Interviewer: The target is a bacterial polymerase nucleotidyl transferase domain-containing protein, with the sequence: MPVGKKQVNQYLKAYINRLTTDLSPCKVILYGSLAKDTYRLGESDIDLLVVSKKFEAMDEDERFDYLYKKTTGFPLDWHVYGLTPKEAANISPLNTLSEALRTGKILVE

The starting minibinder is: NNKLLIMFVLYEFRRVIMKIAKKLGIEISSEEMKKYVKIIRYYAQQMSDKDLQRLSKIFEIIYKKIKQ

The predicted pose of the binder on its target:
């Protein structure tokens, strides 16, 4: 079933609310096509970078399982990374996520 | 080599596996996923930063080519 643009925003807000319940204080950054108003339904990812000190207690498998589990009920193409503040501060400036940190749309801080 | 680049590669790999599983109508347990990821991690640890970035792009391309 096709998902409308209003519903994309509703799903995004609902997902972020789930994350902030567990991960606050946290920073959630939207990047990619949705942040640039070039999002295309059925083709584009929802690109998020989540930064929280709470990730210090989770290895990469646990972070992925958590972030992906929280997308349940929101059928979009989620593309989500979770980093600690220390990891976010140490991203190579040539990395795509460095650009997300610099120019992305901050949805939560 | 760059620990964060390896983590990004493994994130992209997991996304591909999850999409394939959904298309096939099967469940992949966390334990099974860890086994698959362990194999990819072994090889990723031996790759240059440049090749890690290329591998992430390859997984992203594969992800987009998988149709539901």
């Amino acid at each position: 079933m096709p998902v409308g643009k209003k519903q994309v925003n509703q799903y995004l807000k609902a997902y972020i609310n789930r994350l902030t319940t567990d991960l606050s204080p946290c920073k959630v950054i939207l990047y990619g096509s949705l942040a640039k108003d070039t999002y295309r339904l059925g083709e584009s990812d929802i690109d998020l970078l989540v930064v929280s000190k709470k990730f210090e207690a989770m290895d990469e498998d646990e972070r992925f399982d958590y972030l992906y589990k929280k997308t349940t009920g929101f059928p979009l193409d989620w593309h989500v990374y979770g980093l600690t503040p220390k990891e976010a501060a140490n991203i190579s400036p040539l990395n795509t996520l460095s650009e997300a940190l610099r120019t992305g749309k901050i949805l939560v801080e | 080599n760059n620990k964060l680049l390896i983590m990004f590669v493994l994130y992209e790999f997991r996304r591909v596996i999850m999409k394939i599983a959904k298309k096939l109508g099967i469940e992949i347990s966390s334990e099974e996923m860890k086994k698959y990821v362990k194999i990819i991690r072994y090889y990723a640890q031996q790759m240059s930063d440049k090749d890690l970035q290329r591998l992430s792009k390859i997984f992203e391309i594969i992800y987009k080519k998988i149709k539901q």

Designer: All structures and binding effects here are computed predictions, not laboratory measurements.

Interviewer: Does binding rise with glutamine in place of the binder's Phe8?

Designer: Yes, it is predicted to rise. Phe8, on the first helix, lies against the target's Tyr81, Leu83, Asn95 and Leu97. Glutamine gives up Leu83 but hydrogen-bonds to Asn95, so this partly polar site seems to suit an amide. This mutant becomes the baseline.

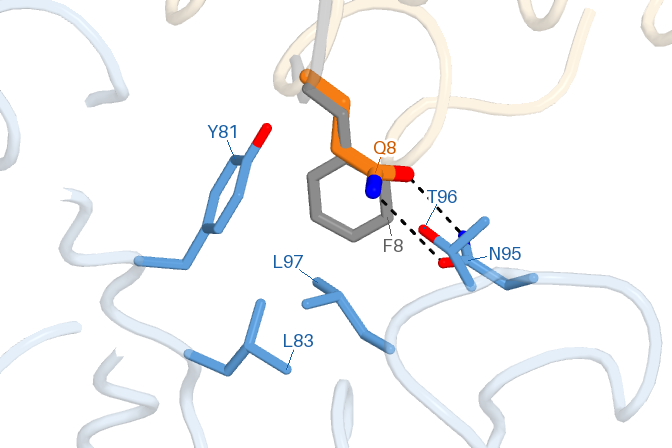
Binder position 8 with the old phenylalanine in gray, the new glutamine in orange, and target residues including Tyr81 and Asn95 in blue. Each close-up shows one of several predicted models, with close polar atoms joined by dashes; the text follows the consensus of the predictions, so the two can differ.

Interviewer: Aspartate in place of Gln8 beats the baseline. Agree or disagree?

Designer: Disagree; predicted binding is far worse. The shorter, charged side chain hydrogen-bonds to the target's Tyr81 but loses Asn95 and Leu97. The binder's Glu12 also loses its bond to Tyr81.

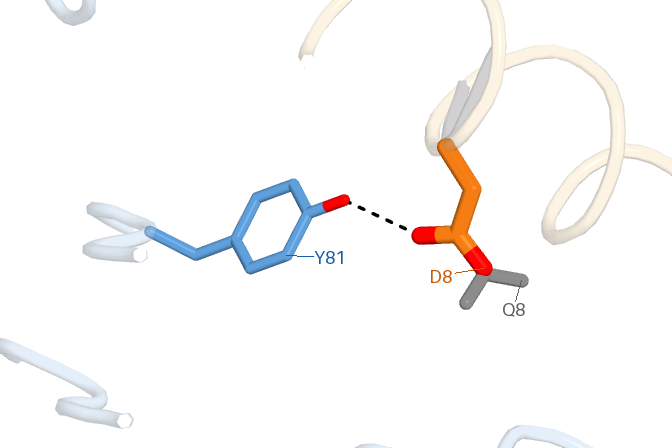
Aspartate replacing Gln8 beside target Tyr81, with the old binder laid onto the new pose.

Interviewer: What does serine in place of the binder's Arg15 do?

Designer: It weakens predicted binding. Arginine forms a salt bridge with the target's Asp45, hydrogen-bonds to the Trp78 backbone and rests against His79. Serine, probably too short, only grazes Phe64 and His79.

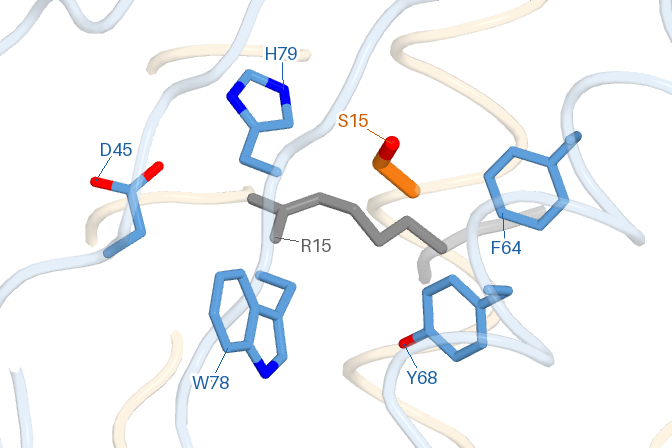
Serine replacing Arg15, near target Asp45, Trp78 and His79.

Interviewer: Does phenylalanine in place of the binder's Tyr11 raise binding?

Designer: Yes, in the prediction. The hydrogen bond to the target's Val80 backbone and the His79 contact go, but the ring keeps Phe64, Val80 and Tyr81 and adds Glu60 and Arg63. It may settle better without the hydroxyl. The binder's Arg14 also gains a salt bridge to target Asp65. This is the new baseline.

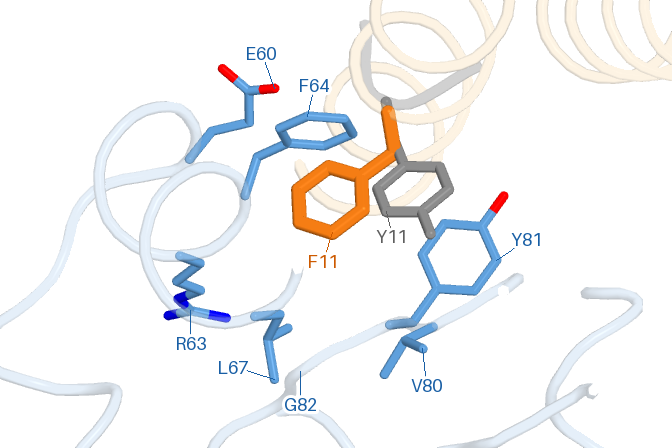
Phenylalanine replacing Tyr11, among target Glu60, Arg63, Phe64, Val80 and Tyr81.

Interviewer: With Phe11 present, aspartate in place of Gln8 is an improvement. Do you agree?

Designer: No, it is predicted to bind far worse. Aspartate again trades the target's Asn95 and Leu97 for a bond to Tyr81. The binder shifts, and its Met7 and Leu10 leave target Glu60.

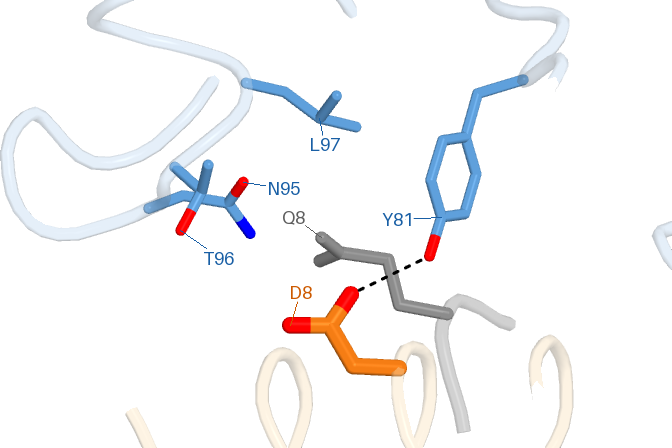
Aspartate replacing Gln8, near target Tyr81, Asn95 and Leu97.

Interviewer: What follows from combining aspartate in place of the binder's Gln8, leucine in place of Met18 and glutamate in place of Tyr42?

Designer: Computed binding becomes much weaker. Leu18 keeps methionine's contact with target Phe64, and position 42 has no lasting contact either way. Asp8 lacks the target's Asn95 and Leu97, making it the likely cause, though it isn't isolated here.

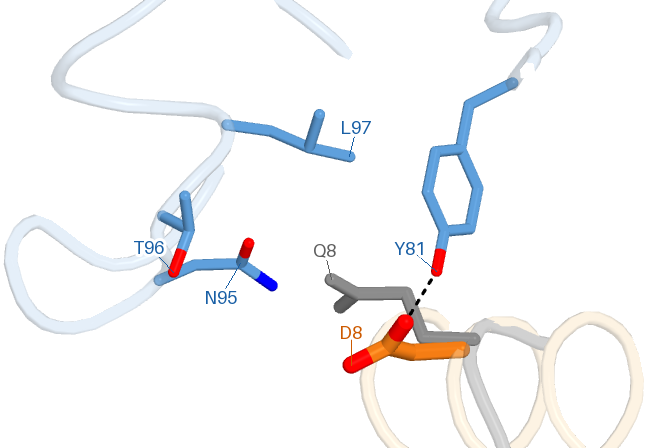
Aspartate replacing Gln8, with target Tyr81, Asn95, Thr96 and Leu97.

Interviewer: Does binding rise with valine in place of the binder's Leu10, proline in place of Arg15 and serine in place of Lys67?

Designer: No, the prediction is far worse, and the binder finds no reliable placement. In the baseline, Leu10 touches target Glu60, Arg15 pairs with Asp45, and Lys67 pairs with Asp45 and Asp77. Proline may also disrupt the first helix, but the effects can't be separated.

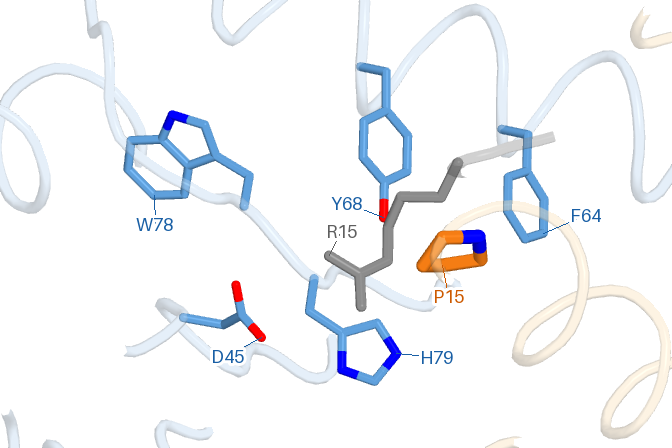
Proline replacing Arg15, with target Asp45, Phe64, Tyr68 and His79.

Interviewer: Leucine in place of Met18, on its own, makes a better binder. True?

Designer: No, it is predicted to be about equal. Either hydrophobic side chain covers the target's Phe64, so the baseline keeps methionine.

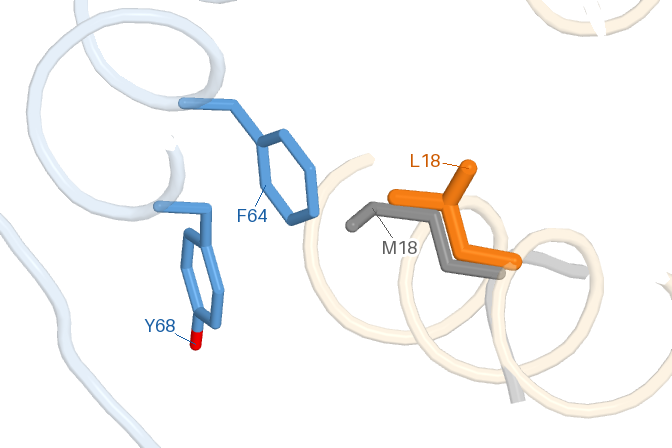
Leucine replacing Met18, beside target Phe64 and Tyr68.

Interviewer: What is the effect of leucine in place of the binder's Ile6, phenylalanine in place of Gln8 and leucine in place of Ile20?

Designer: Modelled binding weakens. Positions 6 and 20 make no consistent target contact. Phe8 lies against the target's Tyr81, Asn95 and Leu97 but cannot supply glutamine's hydrogen bond. That fits the first mutant, although the other substitutions may contribute.

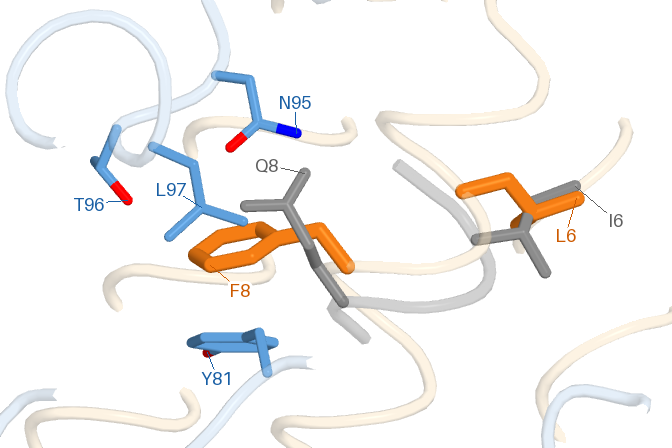
Phenylalanine replacing Gln8 and leucine replacing Ile6, with target Tyr81, Asn95 and Leu97.

Interviewer: Is binding higher with aspartate in place of the binder's Glu12, tyrosine in place of Arg14 and phenylalanine in place of Tyr63?

Designer: No, it is predicted to fall steeply. Asp12 still bonds to the target's His79 but misses Tyr81. Tyr14 lies along Phe64 and Tyr68 and hydrogen-bonds to Asp65, but the salt bridges to Asp61 and Asp65 are gone. Phe63 touches Asp77 without tyrosine's hydrogen bond. Any of these polar losses could matter.

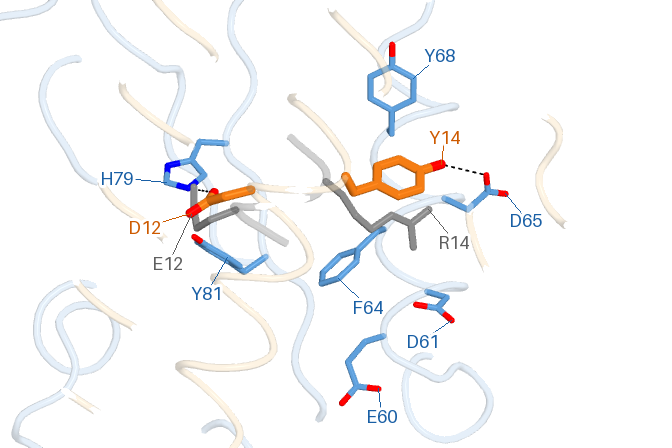
Tyrosine replacing Arg14 and aspartate replacing Glu12, near target Asp61, Asp65, His79 and Tyr81.

Interviewer: Leucine in place of the binder's Arg15 improves on the baseline. Agree?

Designer: Disagree; predicted binding is about the same. Leucine loses the target's Asp45, Trp78 and His79 but stays against Phe64 and Tyr68. Hydrophobic packing, which serine hardly offers, may make up for the salt bridge. Arginine stays.

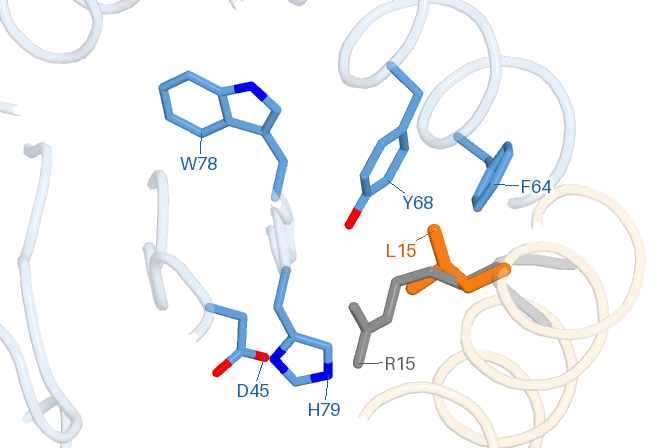
Leucine replacing Arg15, near target Asp45, Phe64 and Tyr68.

Interviewer: What happens with aspartate in place of the binder's Asn2, leucine in place of Met18 and glutamine in place of its Glu60?

Designer: Predicted binding strengthens, and all three enter the baseline. Asp2 brushes the target's Ser92 and Asn95, Leu18 stays on Phe64, and Gln60 lightly touches His79 and Tyr81. The binder's Phe11 gains target Tyr68. Removing a negative charge from the third helix may help near target Asp45, but no substitution can take sole credit, and Leu18 alone is neutral.

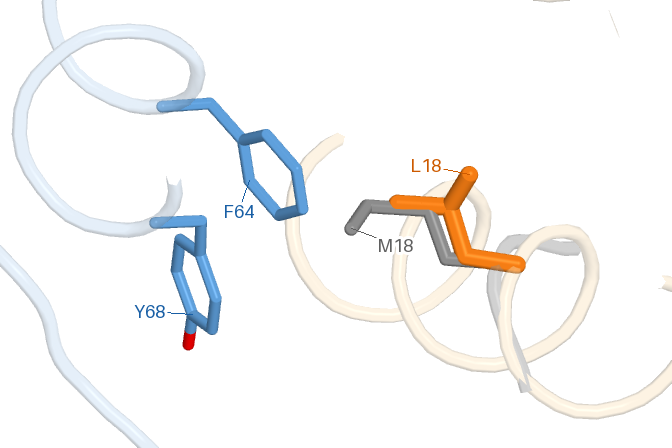
Leucine replacing Met18, next to target Phe64 and Tyr68.

Interviewer: Does alanine in place of the binder's Met7 increase binding?

Designer: No, the computed binding falls. Methionine rests on the target's Glu60, which alanine scarcely reaches, and the binder's Phe11 loses target Val80. The longer side chain probably helps seat the helix.

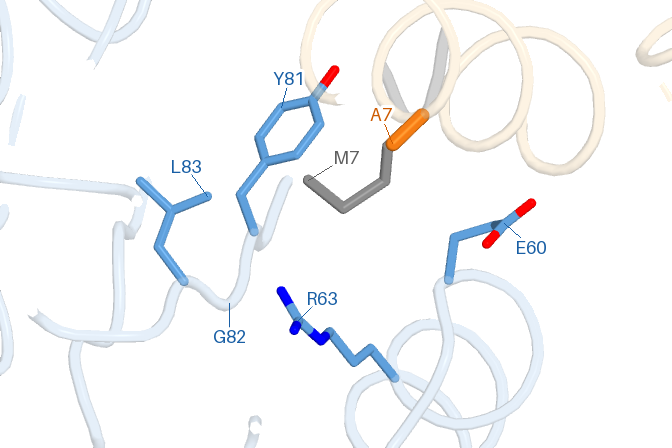
Alanine replacing Met7, near target Glu60, Arg63 and Tyr81.

Interviewer: On this baseline, aspartate in place of Gln8 binds better. Agree or disagree?

Designer: Disagree; it is predicted to be about equal. This time aspartate keeps the hydrogen bond to the target's Asn95 and contacts Tyr81, while the binder's Leu5 gains Leu94 and Asn95. The Asn95 bond may be what matters, though the contacts don't explain why it survives here. Glutamine stays.

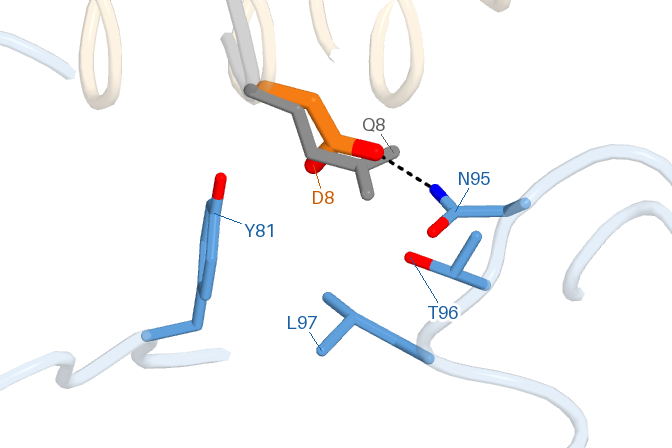
Aspartate replacing Gln8, alongside target Tyr81, Asn95 and Leu97.

Interviewer: What consequence does glutamine in place of the binder's Lys19 have?

Designer: Essentially none for predicted binding. The salt bridge to target Asp77 disappears, and glutamine finds no regular partner. That bridge seems dispensable, perhaps because the binder's Tyr63 and Lys67 also engage Asp77.

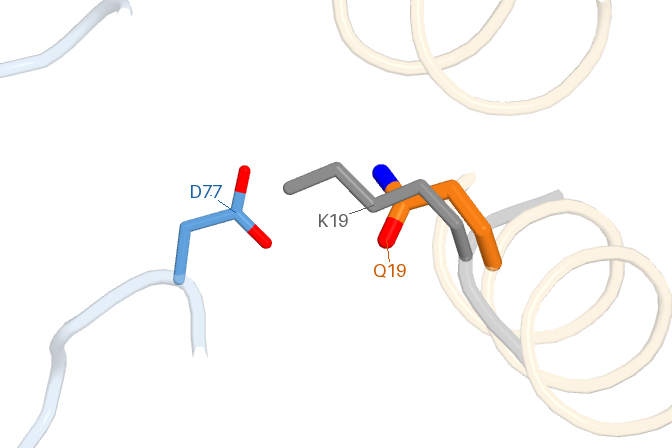
Glutamine replacing Lys19, near target Asp77.

Interviewer: Does binding rise with glutamate in place of the binder's Lys50?

Designer: No, the prediction stays flat. Neither residue, on the third helix, holds a contact with the target, which probably explains why reversing the charge matters little.

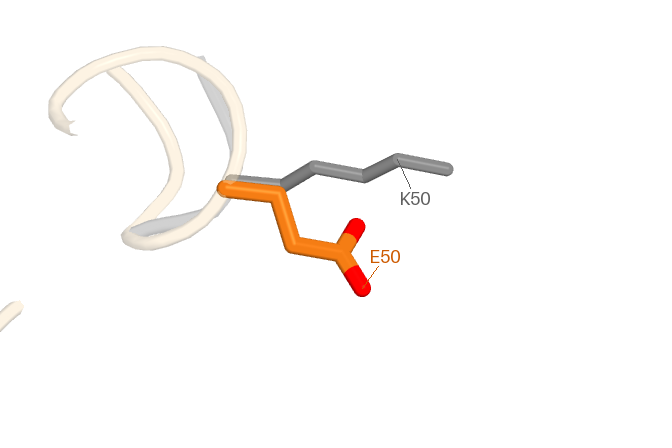
Glutamate replacing Lys50, with no target residue close enough to draw.

Interviewer: Glutamine in place of the binder's Arg15 outperforms the baseline. Is that so?

Designer: No, it is expected to bind worse. It keeps the target's Phe64, His79 and Trp78 backbone but loses Asp45 and Tyr68. It offers neither arginine's charge nor leucine's hydrophobic surface, which may explain the drop.

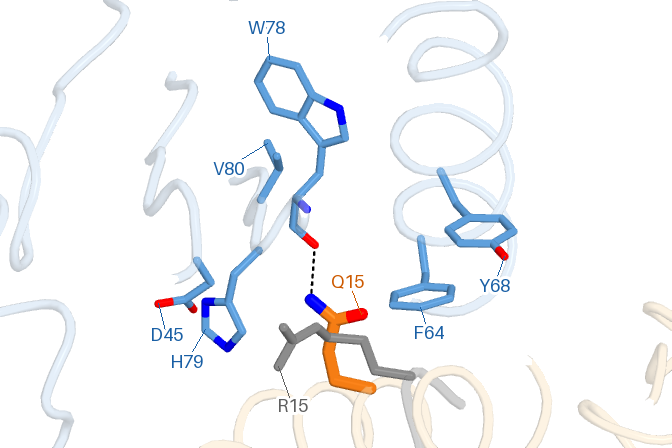
Glutamine replacing Arg15, among target Asp45, Phe64, Tyr68, Trp78 and His79.

Interviewer: How does glutamate in place of the binder's Ile26 affect binding?

Designer: Predicted binding is about unchanged. This loop position has no stable target contact before or after, and isoleucine stays.

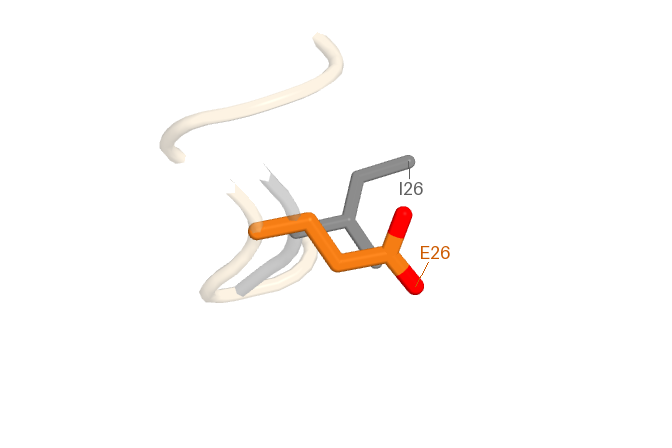
Glutamate replacing Ile26, with no target residue near enough to show.

Interviewer: Which design is best overall?

Designer: The one carrying Asp2, Gln8, Phe11, Leu18 and Gln60, which has a confidently modelled interface and is predicted to bind far better than the start: NDKLLIMQVLFEFRRVILKIAKKLGIEISSEEMKKYVKIIRYYAQQMSDKDLQRLSKIFQIIYKKIKQ

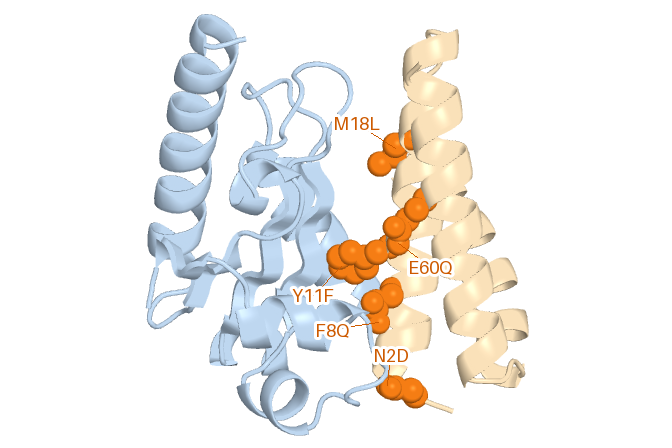
The final complex, with the target pale blue, the binder pale orange and the side chains that differ from the start as orange spheres.

Interviewer: What does this target want from a binder?

Designer: The predictions favor an interface carried by the binder's first helix. They favor glutamine at position 8 to bond with target Asn95, phenylalanine at 11 against Phe64, Val80 and Tyr81, and methionine over alanine at 7. Position 15 suits arginine, which reaches Asp45, or leucine against Phe64 and Tyr68. Position 18 accepts leucine or methionine.

They also favor keeping the binder's Glu12, Arg14, Tyr63 and Lys67 as polar partners for the target's His79, Tyr81 and nearby aspartates, though these are only changed in groups. The same caution applies to the benefit of Asp2 and Gln60. Binder positions 19, 26 and 50 tolerate the substitutions tried. The predictions argue against serine, glutamine and probably proline at 15, and against aspartate at 8, which is neutral at best and otherwise very costly.